The target is a GIY-YIG domain-containing protein from the Parcubacteria group, possibly a single domain of it.

Target sequence: MYFLYVLKSIERGRRYIGIAKDIDKRLFEHNSGRVRSTKAYIPWHVVHKEVYDTKMDARNREAELKRHSWKRNELFNSLGI

Starting antibody Fv (chains H: and L:, each numbered sequentially; target residues take no prefix): VH: QVQLLESGAVLARPGTSVKISCKASGFDIIYYAIHWVKQRPGQGLEWIGGNNLEDDEVMYDPKFQGRVTITADTSTSTVFMELSSLRSEDTAVYYCARRRNTAFAYWGQGTLVTVSS VL: DIQMTQSPSSLSASVGDRVTITCKASQDIERQLSWYQQKPEKAPKSLIYYAKFLADGVPSRFSGSGSGTDYTLTISSLQPEDFATYYCLQLLKFPKTFGGGTKVEIK

A model of the two together, with the target as the first chain:
Amino acid sequence: MYFLYVLKSIERGRRYIGIAKDIDKRLFEHNSGRVRSTKAYIPWHVVHKEVYDTKMDARNREAELKRHSWKRNELFNSLGI
Amino acid sequence: QVQLLESGAVLARPGTSVKISCKASGFDIIYYAIHWVKQRPGQGLEWIGGNNLEDDEVMYDPKFQGRVTITADTSTSTVFMELSSLRSEDTAVYYCARRRNTAFAYWGQGTLVTVSS
Amino acid sequence: DIQMTQSPSSLSASVGDRVTITCKASQDIERQLSWYQQKPEKAPKSLIYYAKFLADGVPSRFSGSGSGTDYTLTISSLQPEDFATYYCLQLLKFPKTFGGGTKVEIK
Repeated sequence: MYFLYVLKSIERGRRYIGIAKDIDKRLFEHNSGRVRSTKAYIPWHVVHKEVYDTKMDARNREAELKRHSWKRNELFNSLGI
Repeated sequence: QVQLLESGAVLARPGTSVKISCKASGFDIIYYAIHWVKQRPGQGLEWIGGNNLEDDEVMYDPKFQGRVTITADTSTSTVFMELSSLRSEDTAVYYCARRRNTAFAYWGQGTLVTVSS
Repeated sequence: DIQMTQSPSSLSASVGDRVTITCKASQDIERQLSWYQQKPEKAPKSLIYYAKFLADGVPSRFSGSGSGTDYTLTISSLQPEDFATYYCLQLLKFPKTFGGGTKVEIK
């Protein structure tokens, strides 16, 4: 199984969309400064997850959200973020 | 354009087997799970199983474990479901389906299997 | 296994009525729930994904809500083409499980 996840920076209001097999492990990597694109905005917390059967299913959802701002905004608005 | 095309209706005798095909177009079945759903006449929908060729895994509902086999031929973009030891309660329409987001967005047209003595 | 209890099993309604259908899961399904419409002799059609988002091309009179174990599909003003059977599905865990269905009939 794969997950699509959304992080929110606790102090900076930034959001990050990613995929992972293990969200807890991946969150630890983000908050340990091991991810180049997110290390400037530590700490992060998980605000959303979706479960998928395959990596490609999760990757397509990730791509959809990154490519289409109205889909991304629909999701973020529904979460109050 | 994603499409799923199933094989034609089958009339079968009890105790035999049936193998239904689901031909996929517009995507690669290596990367997308194909799920199978049963519907008896006048009854609801029931999930049978799904394959994950990416991880070389097949998951079945325990109610079907041992009688259902899901296989694939990537060279023809076709997924198969075989149901053995047929009984009258196996008379149903069988759908294949694929996800988009958190829903089955793409469905085959359904294959009617009729089991009669 | 996660059990999905859908209610009512059937209802009669008139064009223009507000219709509410519920699904209750035996455990938290984390909004990993979808809604489907099925007409006789046709494959199901996806209406709602992730408990609340409309699938492409679905009219805005359809809405979904809920979290945890309790989920609702609402049709705000029933149209003639909405007489059908409706199903929920949880996609969080194997085996994937459908609700028992709700048949919406003309009064």

All structures and binding outcomes here are computer predictions, and none was measured.

The first mutant, H:Y32->G/L:F53->I, scored below the starting design, which remained the reference. In CDR-H1, H:Y32 had rested against M56 and N60 on a target helix and hydrogen-bonded to N60, whereas glycine only grazed D57. In CDR-L2, the L:F53 ring had covered E74, L75 and S78 on another helix, and isoleucine reached L75 alone. New contacts elsewhere, including a salt bridge from H:R98 to D57, apparently did not make up for the missing rings.

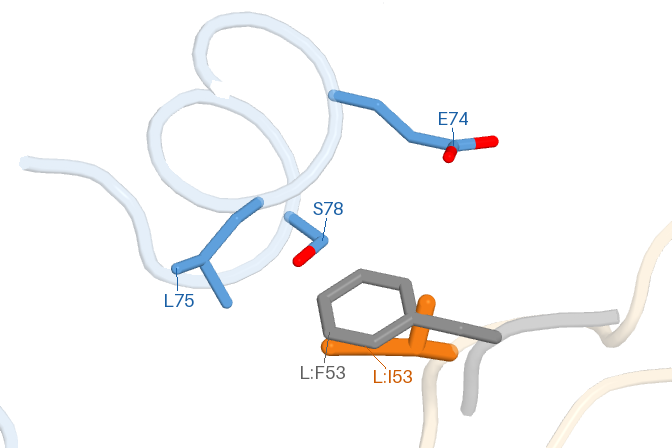
L:F53->I beside target E74, L75 and S78, with the old side chain in gray, the new one in orange and target residues in blue. Throughout, dashed lines are the polar contacts of just the one model drawn; a bond that most other predictions lack is treated as absent in the text.

With H:Y32->F/L:F53->V, computed binding went down. Phenylalanine lay against M56, D57 and N60 but had no hydroxyl to bond with N60. Valine, like isoleucine, touched only L75, suggesting that a β-branched side chain covered too little of that helix. In CDR-L3, L:L92 also left V51 and L:K96 lost its salt bridge with D53, so the cost could not be assigned to one site.

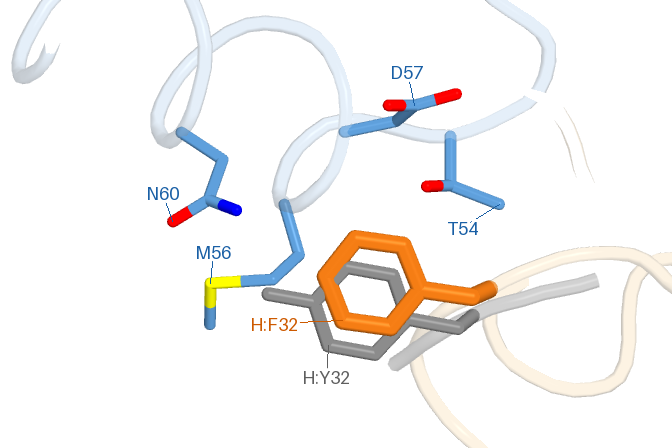
H:Y32->F with target T54, M56, D57 and N60.

L:Q32->E/L:F53->L/L:K96->Q came out behind the reference in the prediction. In CDR-L1, L:Q32 had hydrogen-bonded to the backbone of K49 and V51 along a target strand. Glutamate kept the V51 bond and sat against E50 and V51. Leucine at L:53 held E74 and L75 but not S78, and L:L92 again slipped off V51. The clearest chemical loss was at L:96, where neutral glutamine made no lasting contact in place of the salt bridge to D53. That was a plausible cause, though it was not tested alone.

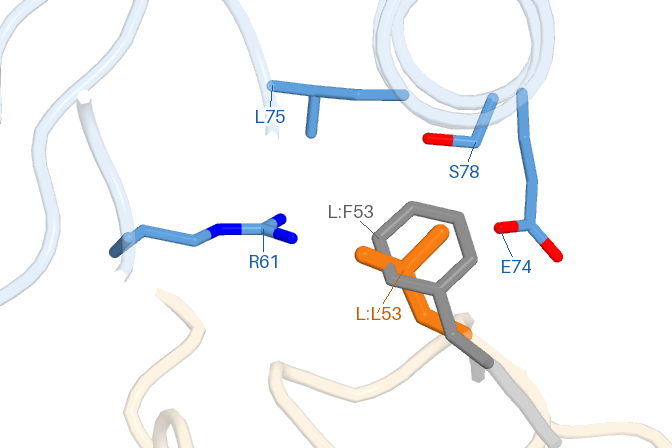
L:F53->L with target R61, E74, L75 and S78.

H:E54->Y/L:Y50->E scored far below the reference, and the model could not place the antibody reliably. Before the change, H:E54 in CDR-H2 had hydrogen-bonded to the K55 backbone, while L:Y50 in CDR-L2 had bonded to H48 and leaned on H48 and E50. A carboxylate next to E50 might have been repelled, or the tyrosine at H:54 might have been too bulky, but there were no dependable new contacts to judge by.

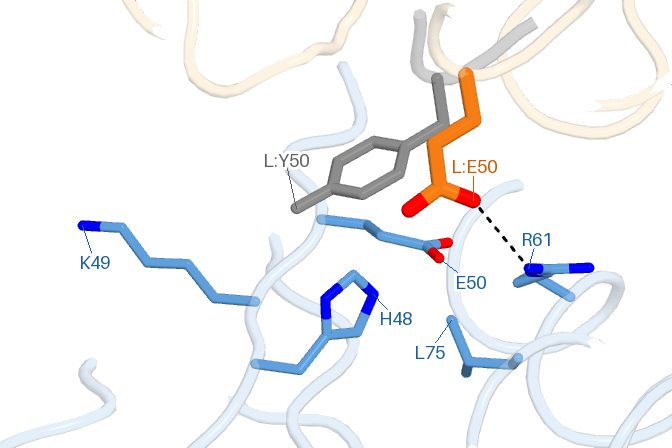
L:Y50->E with target H48, K49, E50, R61 and L75.

The predicted effect of H:R99->Q/L:Y49->K was negative. H:R99 in CDR-H3 had bonded to the V51 backbone, lain along Y52 and formed a salt bridge with D53. Glutamine, shorter and uncharged, preserved only the backbone bond. The framework residue L:Y49 had brushed R61, K71 and E74, while lysine there found no stable partner, and the L:D56 salt bridge to K71 disappeared. The loss of these charge pairs probably outweighed a new hydrogen bond from H:D55 to Y2.

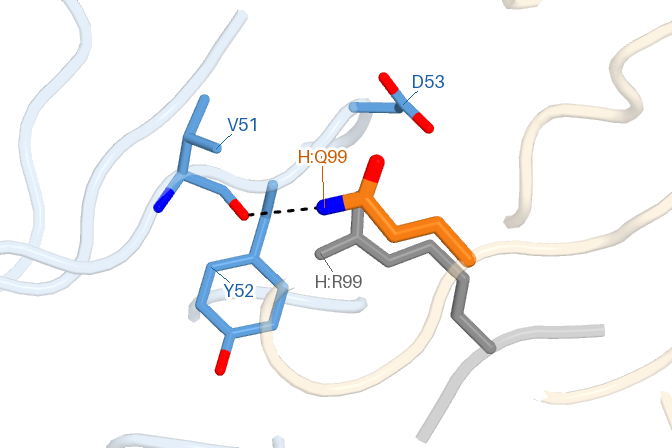
H:R99->Q with target V51, Y52 and D53.

For H:D55->E/H:T102->G/L:Q32->E, computed binding went up, and this mutant became the reference. H:55 in CDR-H2 was only marginally in contact with K21 before and after. Glycine at H:102 in CDR-H3 still skimmed Y52 but gave up threonine's faint contact with E50. L:E32 sat against E50 and V51 and bonded to the V51 backbone, as it had earlier. The H:E54 bond to K55 and the L:L92 contact with V51 were lost, so the contacts did not explain the gain. Glycine may have let the loop settle more comfortably.

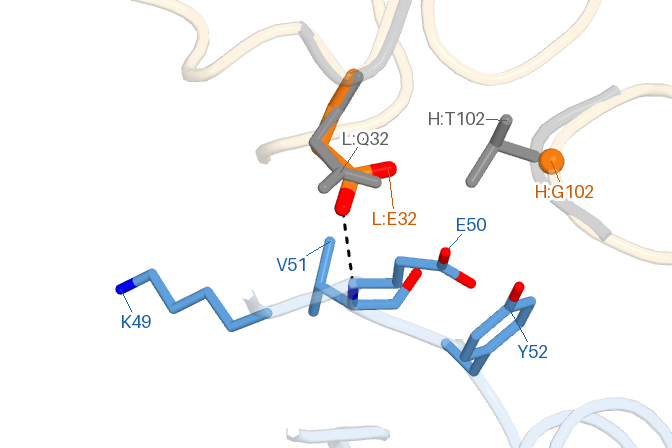
L:Q32->E and H:T102->G with target K49, E50, V51 and Y52.

H:N52->E/L:K96->R came out far behind in the prediction and yielded no trustworthy binding geometry. Both original residues had engaged D53, H:N52 from CDR-H2 through a hydrogen bond to its backbone and L:K96 through a salt bridge. Glutamate would bring a negative charge close to that aspartate and lacks asparagine's amide donor. Arginine would keep the positive charge but need more room. Either could have upset the site.

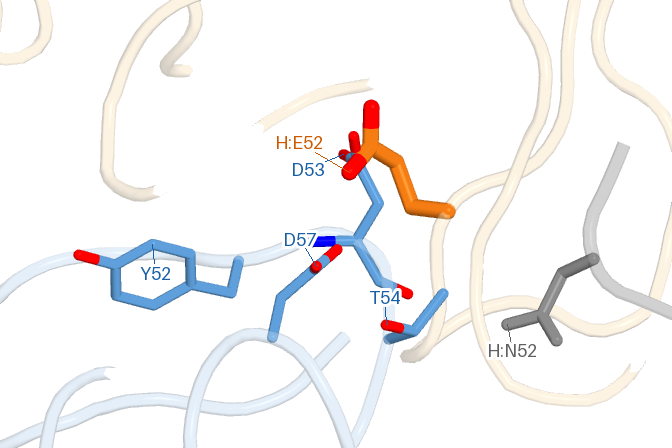
H:N52->E laid onto the reference pose, with target Y52, D53, T54 and D57.

With H:H35->K/L:F53->N, computed binding fell sharply, and again the complex could not be modelled with confidence. H:H35 in CDR-H1 had hydrogen-bonded to D53, and L:F53 had covered E74, L75 and S78. Lysine might suit an aspartate by charge, but H:R99 and L:K96 already met D53, so another cation may have been crowded. Asparagine would also offer L75 little hydrophobic surface.

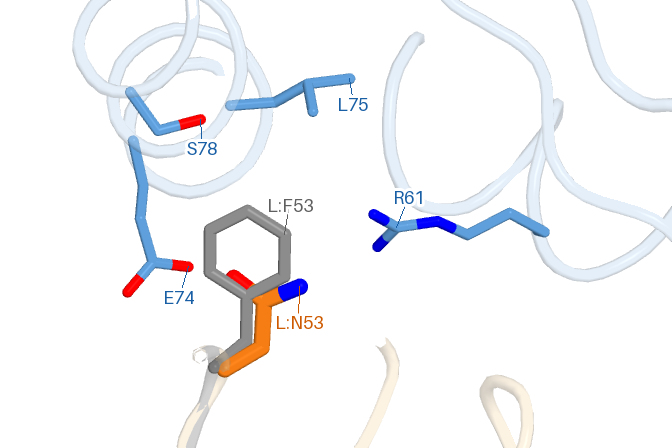
L:F53->N overlaid on the reference pose, with target R61, E74, L75 and S78.

L:Y50->Q/L:F53->L scored above the reference and replaced it. L:Y50 had lain against H48 and E50 and, in this background, bonded to the K49 backbone. Glutamine kept just the E50 contact. Leucine held E74 and L75, while the neighbouring L:K52 gained a hydrogen bond to the S78 backbone, and H:R100 no longer sat near the like-charged K71. Smaller side chains may have let CDR-L2 fit the target better. Because L:Q32->E and L:F53->L had now each appeared in an improved design, L:K96->Q looked the likelier culprit in the earlier mutant that combined all three.

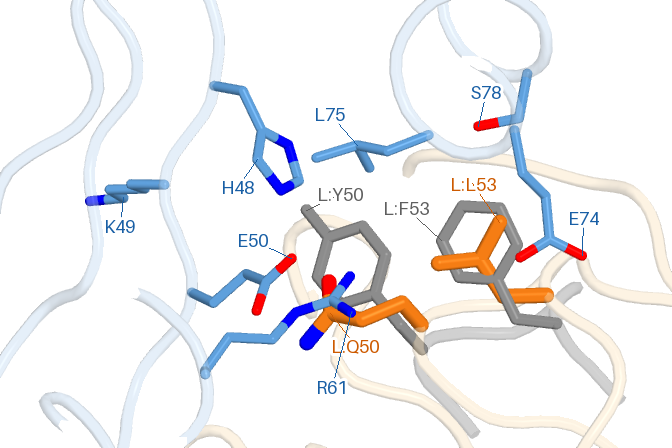
L:F53->L and L:Y50->Q with target H48, K49, E50, R61, E74, L75 and S78.

The predicted effect of H:R100->K/L:F94->P was positive, and both substitutions were carried forward into a new reference. H:R100 in CDR-H3 had formed a salt bridge with E64, yet lysine made no persistent contact. L:F94 in CDR-L3 had only grazed D53, and proline stayed clear of the target. These contacts did not account for the gain. Proline may have steadied its loop, and E64 still had a partner in this design, a hydrogen bond from H:N101.

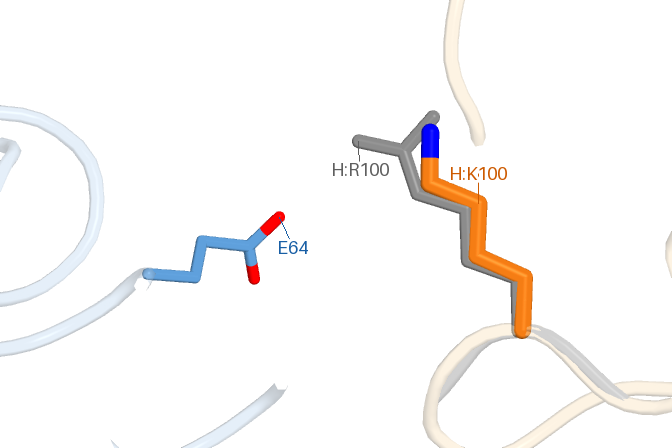
H:R100->K with target E64.

H:N52->E/L:Q50->Y scored far below the new reference. Glutamate lost the bond to the D53 backbone and lay against T54 instead, and the antibody shifted on the target. The restored tyrosine touched H48 and E50 and bonded to H48 and the K49 backbone, while L:R31 in CDR-L1 lost its own bond to H48. Both mutants carrying H:N52->E had suffered large predicted losses, which suggested that an acid was unwelcome beside D53, although it was never introduced alone.

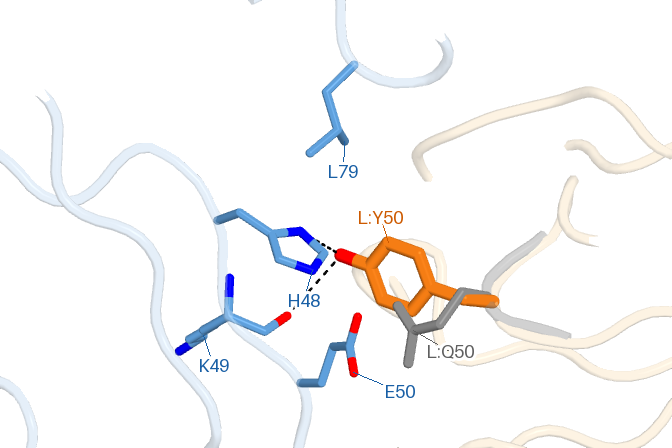
L:Q50->Y with target H48, K49, E50 and L79.

For H:R99->G/H:N101->R, computed binding went down steeply. Glycine gave up the hold of H:R99 on V51, Y52 and D53, leaving only a glancing contact with D57. Arginine at H:101 turned the hydrogen bond with E64 into a salt bridge but placed its charge near R61 and K71. The light chain also lost contacts with H48, K71 and E74. Removing the central arginine and adding one among basic target residues probably both hurt.

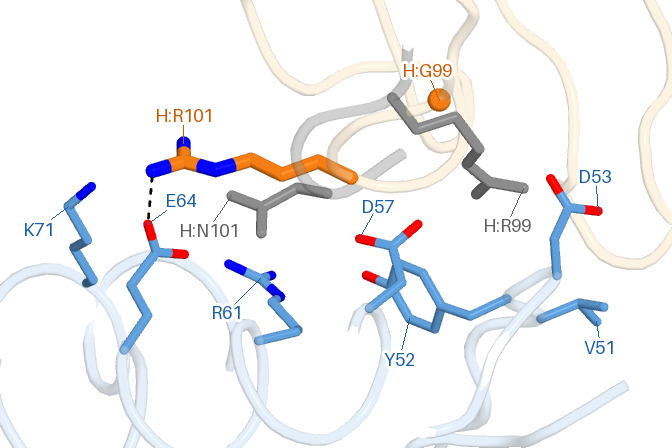
H:N101->R and H:R99->G with target V51, Y52, D53, D57, R61, E64 and K71.

H:Y31->L/L:E32->W/L:Y49->E came out well behind in the prediction, with no reliable placement on the target. In the reference, H:Y31 in CDR-H1 had rested on M56 and bonded to T54 through its own backbone, L:E32 had fitted against E50 and V51, and L:Y49 had hydrogen-bonded to R61. Tryptophan may have been too large for the strand edge, and glutamate at L:49 would lie near E64 and E74 as well as R61. The individual effects could not be separated.

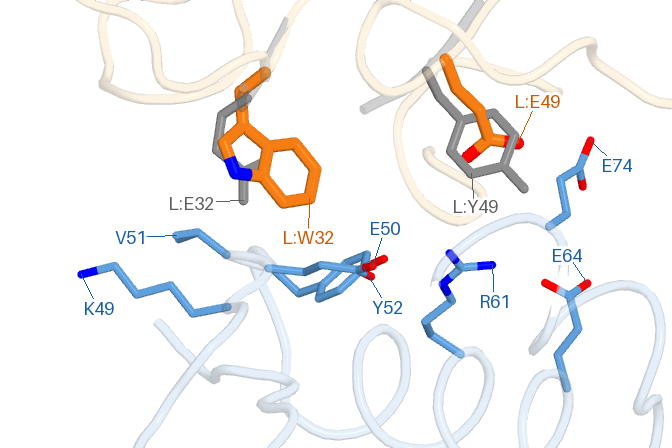
L:E32->W and L:Y49->E with target K49, E50, V51, Y52, R61, E64 and E74.

L:R31->H/L:E32->N had a large negative predicted effect. L:R31 had bonded to H48 and lain against L79, and histidine held on to neither. Asparagine kept the V51 backbone bond but no longer rested against E50 and V51. Both replacements were shorter, so CDR-L1 seemed to need reach as well as hydrogen-bonding groups.

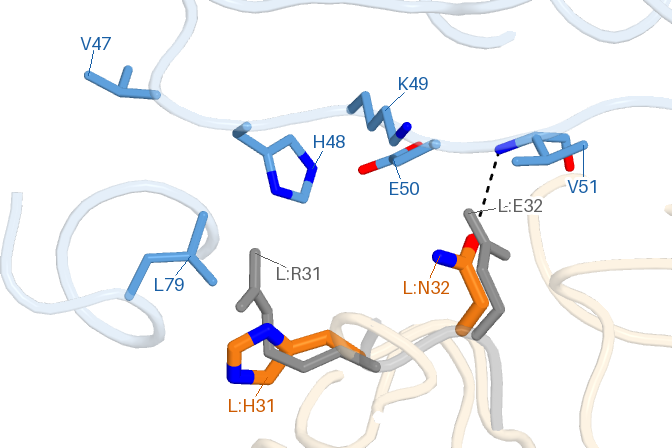
L:E32->N and L:R31->H with target V47, H48, K49, E50, V51 and L79.

With L:Q50->Y/L:K52->T/L:P94->L, the design scored below the reference. Tyrosine regained its contacts with H48, K49 and E50, and once more L:R31 lost its bond to H48, hinting that the two competed for that histidine. Threonine merely brushed S78, whose backbone L:K52 had bonded to. Leucine at L:94 added only a faint contact with M1 where proline had made none.

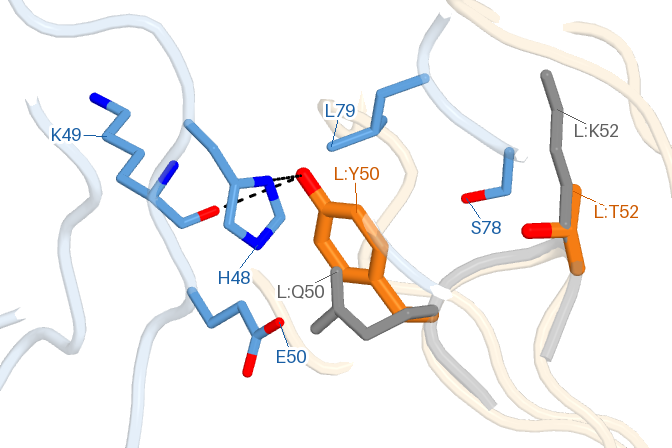
L:Q50->Y and L:K52->T with target H48, K49, E50, S78 and L79.

For H:Y31->D/H:A33->F, computed binding went down. Aspartate kept the bond to T54, which depended on the binder's backbone, and still touched M56. H:A33 in CDR-H1 had hardly reached D53 and T54, whereas phenylalanine pressed against D53, and H:Y32 gained contact with D57. The contacts gave no clear reason for the drop. A ring might have crowded the polar partners of D53, and aspartate is a poorer match for methionine than tyrosine is.

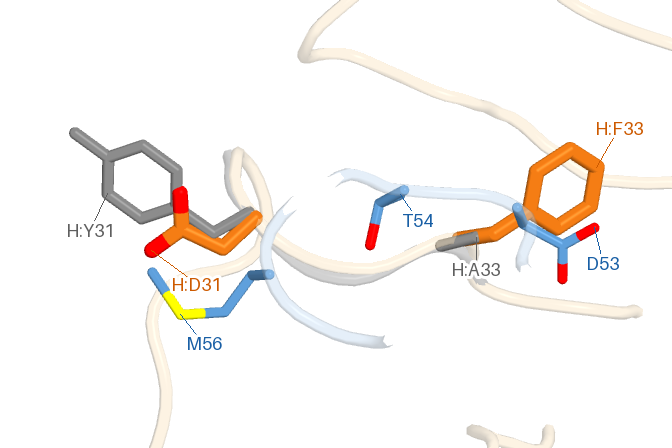
H:Y31->D and H:A33->F with target D53, T54 and M56.

The best design overall was the reference that carried H:D55->E/H:R100->K/H:T102->G/L:Q32->E/L:Y50->Q/L:F53->L/L:F94->P. It came out far ahead of the start in the prediction, with a confidently modelled interface.

Final sequence: VH: QVQLLESGAVLARPGTSVKISCKASGFDIIYYAIHWVKQRPGQGLEWIGGNNLEEDEVMYDPKFQGRVTITADTSTSTVFMELSSLRSEDTAVYYCARRKNGAFAYWGQGTLVTVSS VL: DIQMTQSPSSLSASVGDRVTITCKASQDIERELSWYQQKPEKAPKSLIYQAKLLADGVPSRFSGSGSGTDYTLTISSLQPEDFATYYCLQLLKPPKTFGGGTKVEIK

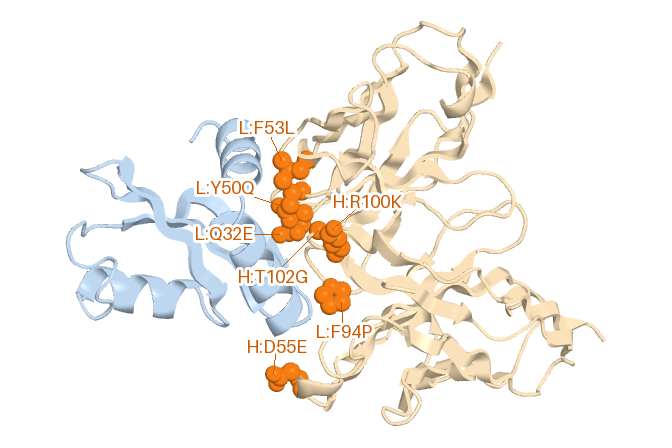
The whole final complex, with the target in pale blue, the binder in pale orange and side chains that differ from the start as orange spheres.

The predictions favored a binder centered on D53 and the strand leading to it. That meant arginine at H:99 to span V51, Y52 and D53, lysine at L:96 for a further salt bridge, and histidine at H:35 and asparagine at H:52 as hydrogen-bond partners. Along the strand they favored a long arginine at L:31 for H48 and L79, glutamate or glutamine at L:32 against E50 and V51, and glutamine rather than tyrosine at L:50. On the helices they favored tyrosines at H:31 and H:32 for M56 and N60, leucine or phenylalanine at L:53 over E74 and L75, and lysine at L:52 reaching S78. The best design also retained polar bonds from H:N101 to E64 and L:Y49 to R61, with acids at H:55, L:30 and L:56 paired with K21, K49 and K71.

The predictions disfavored mutants that removed the positive charges at D53, put an acid or extra bulk beside it, placed an acid at L:50, or added arginine at H:101 near R61 and K71. The same held for β-branched or polar residues at L:53 and for shorter or much larger ones at L:32. Every substitution was tested alongside others, so these preferences remained inferences, and added contacts alone did not reliably raise computed binding.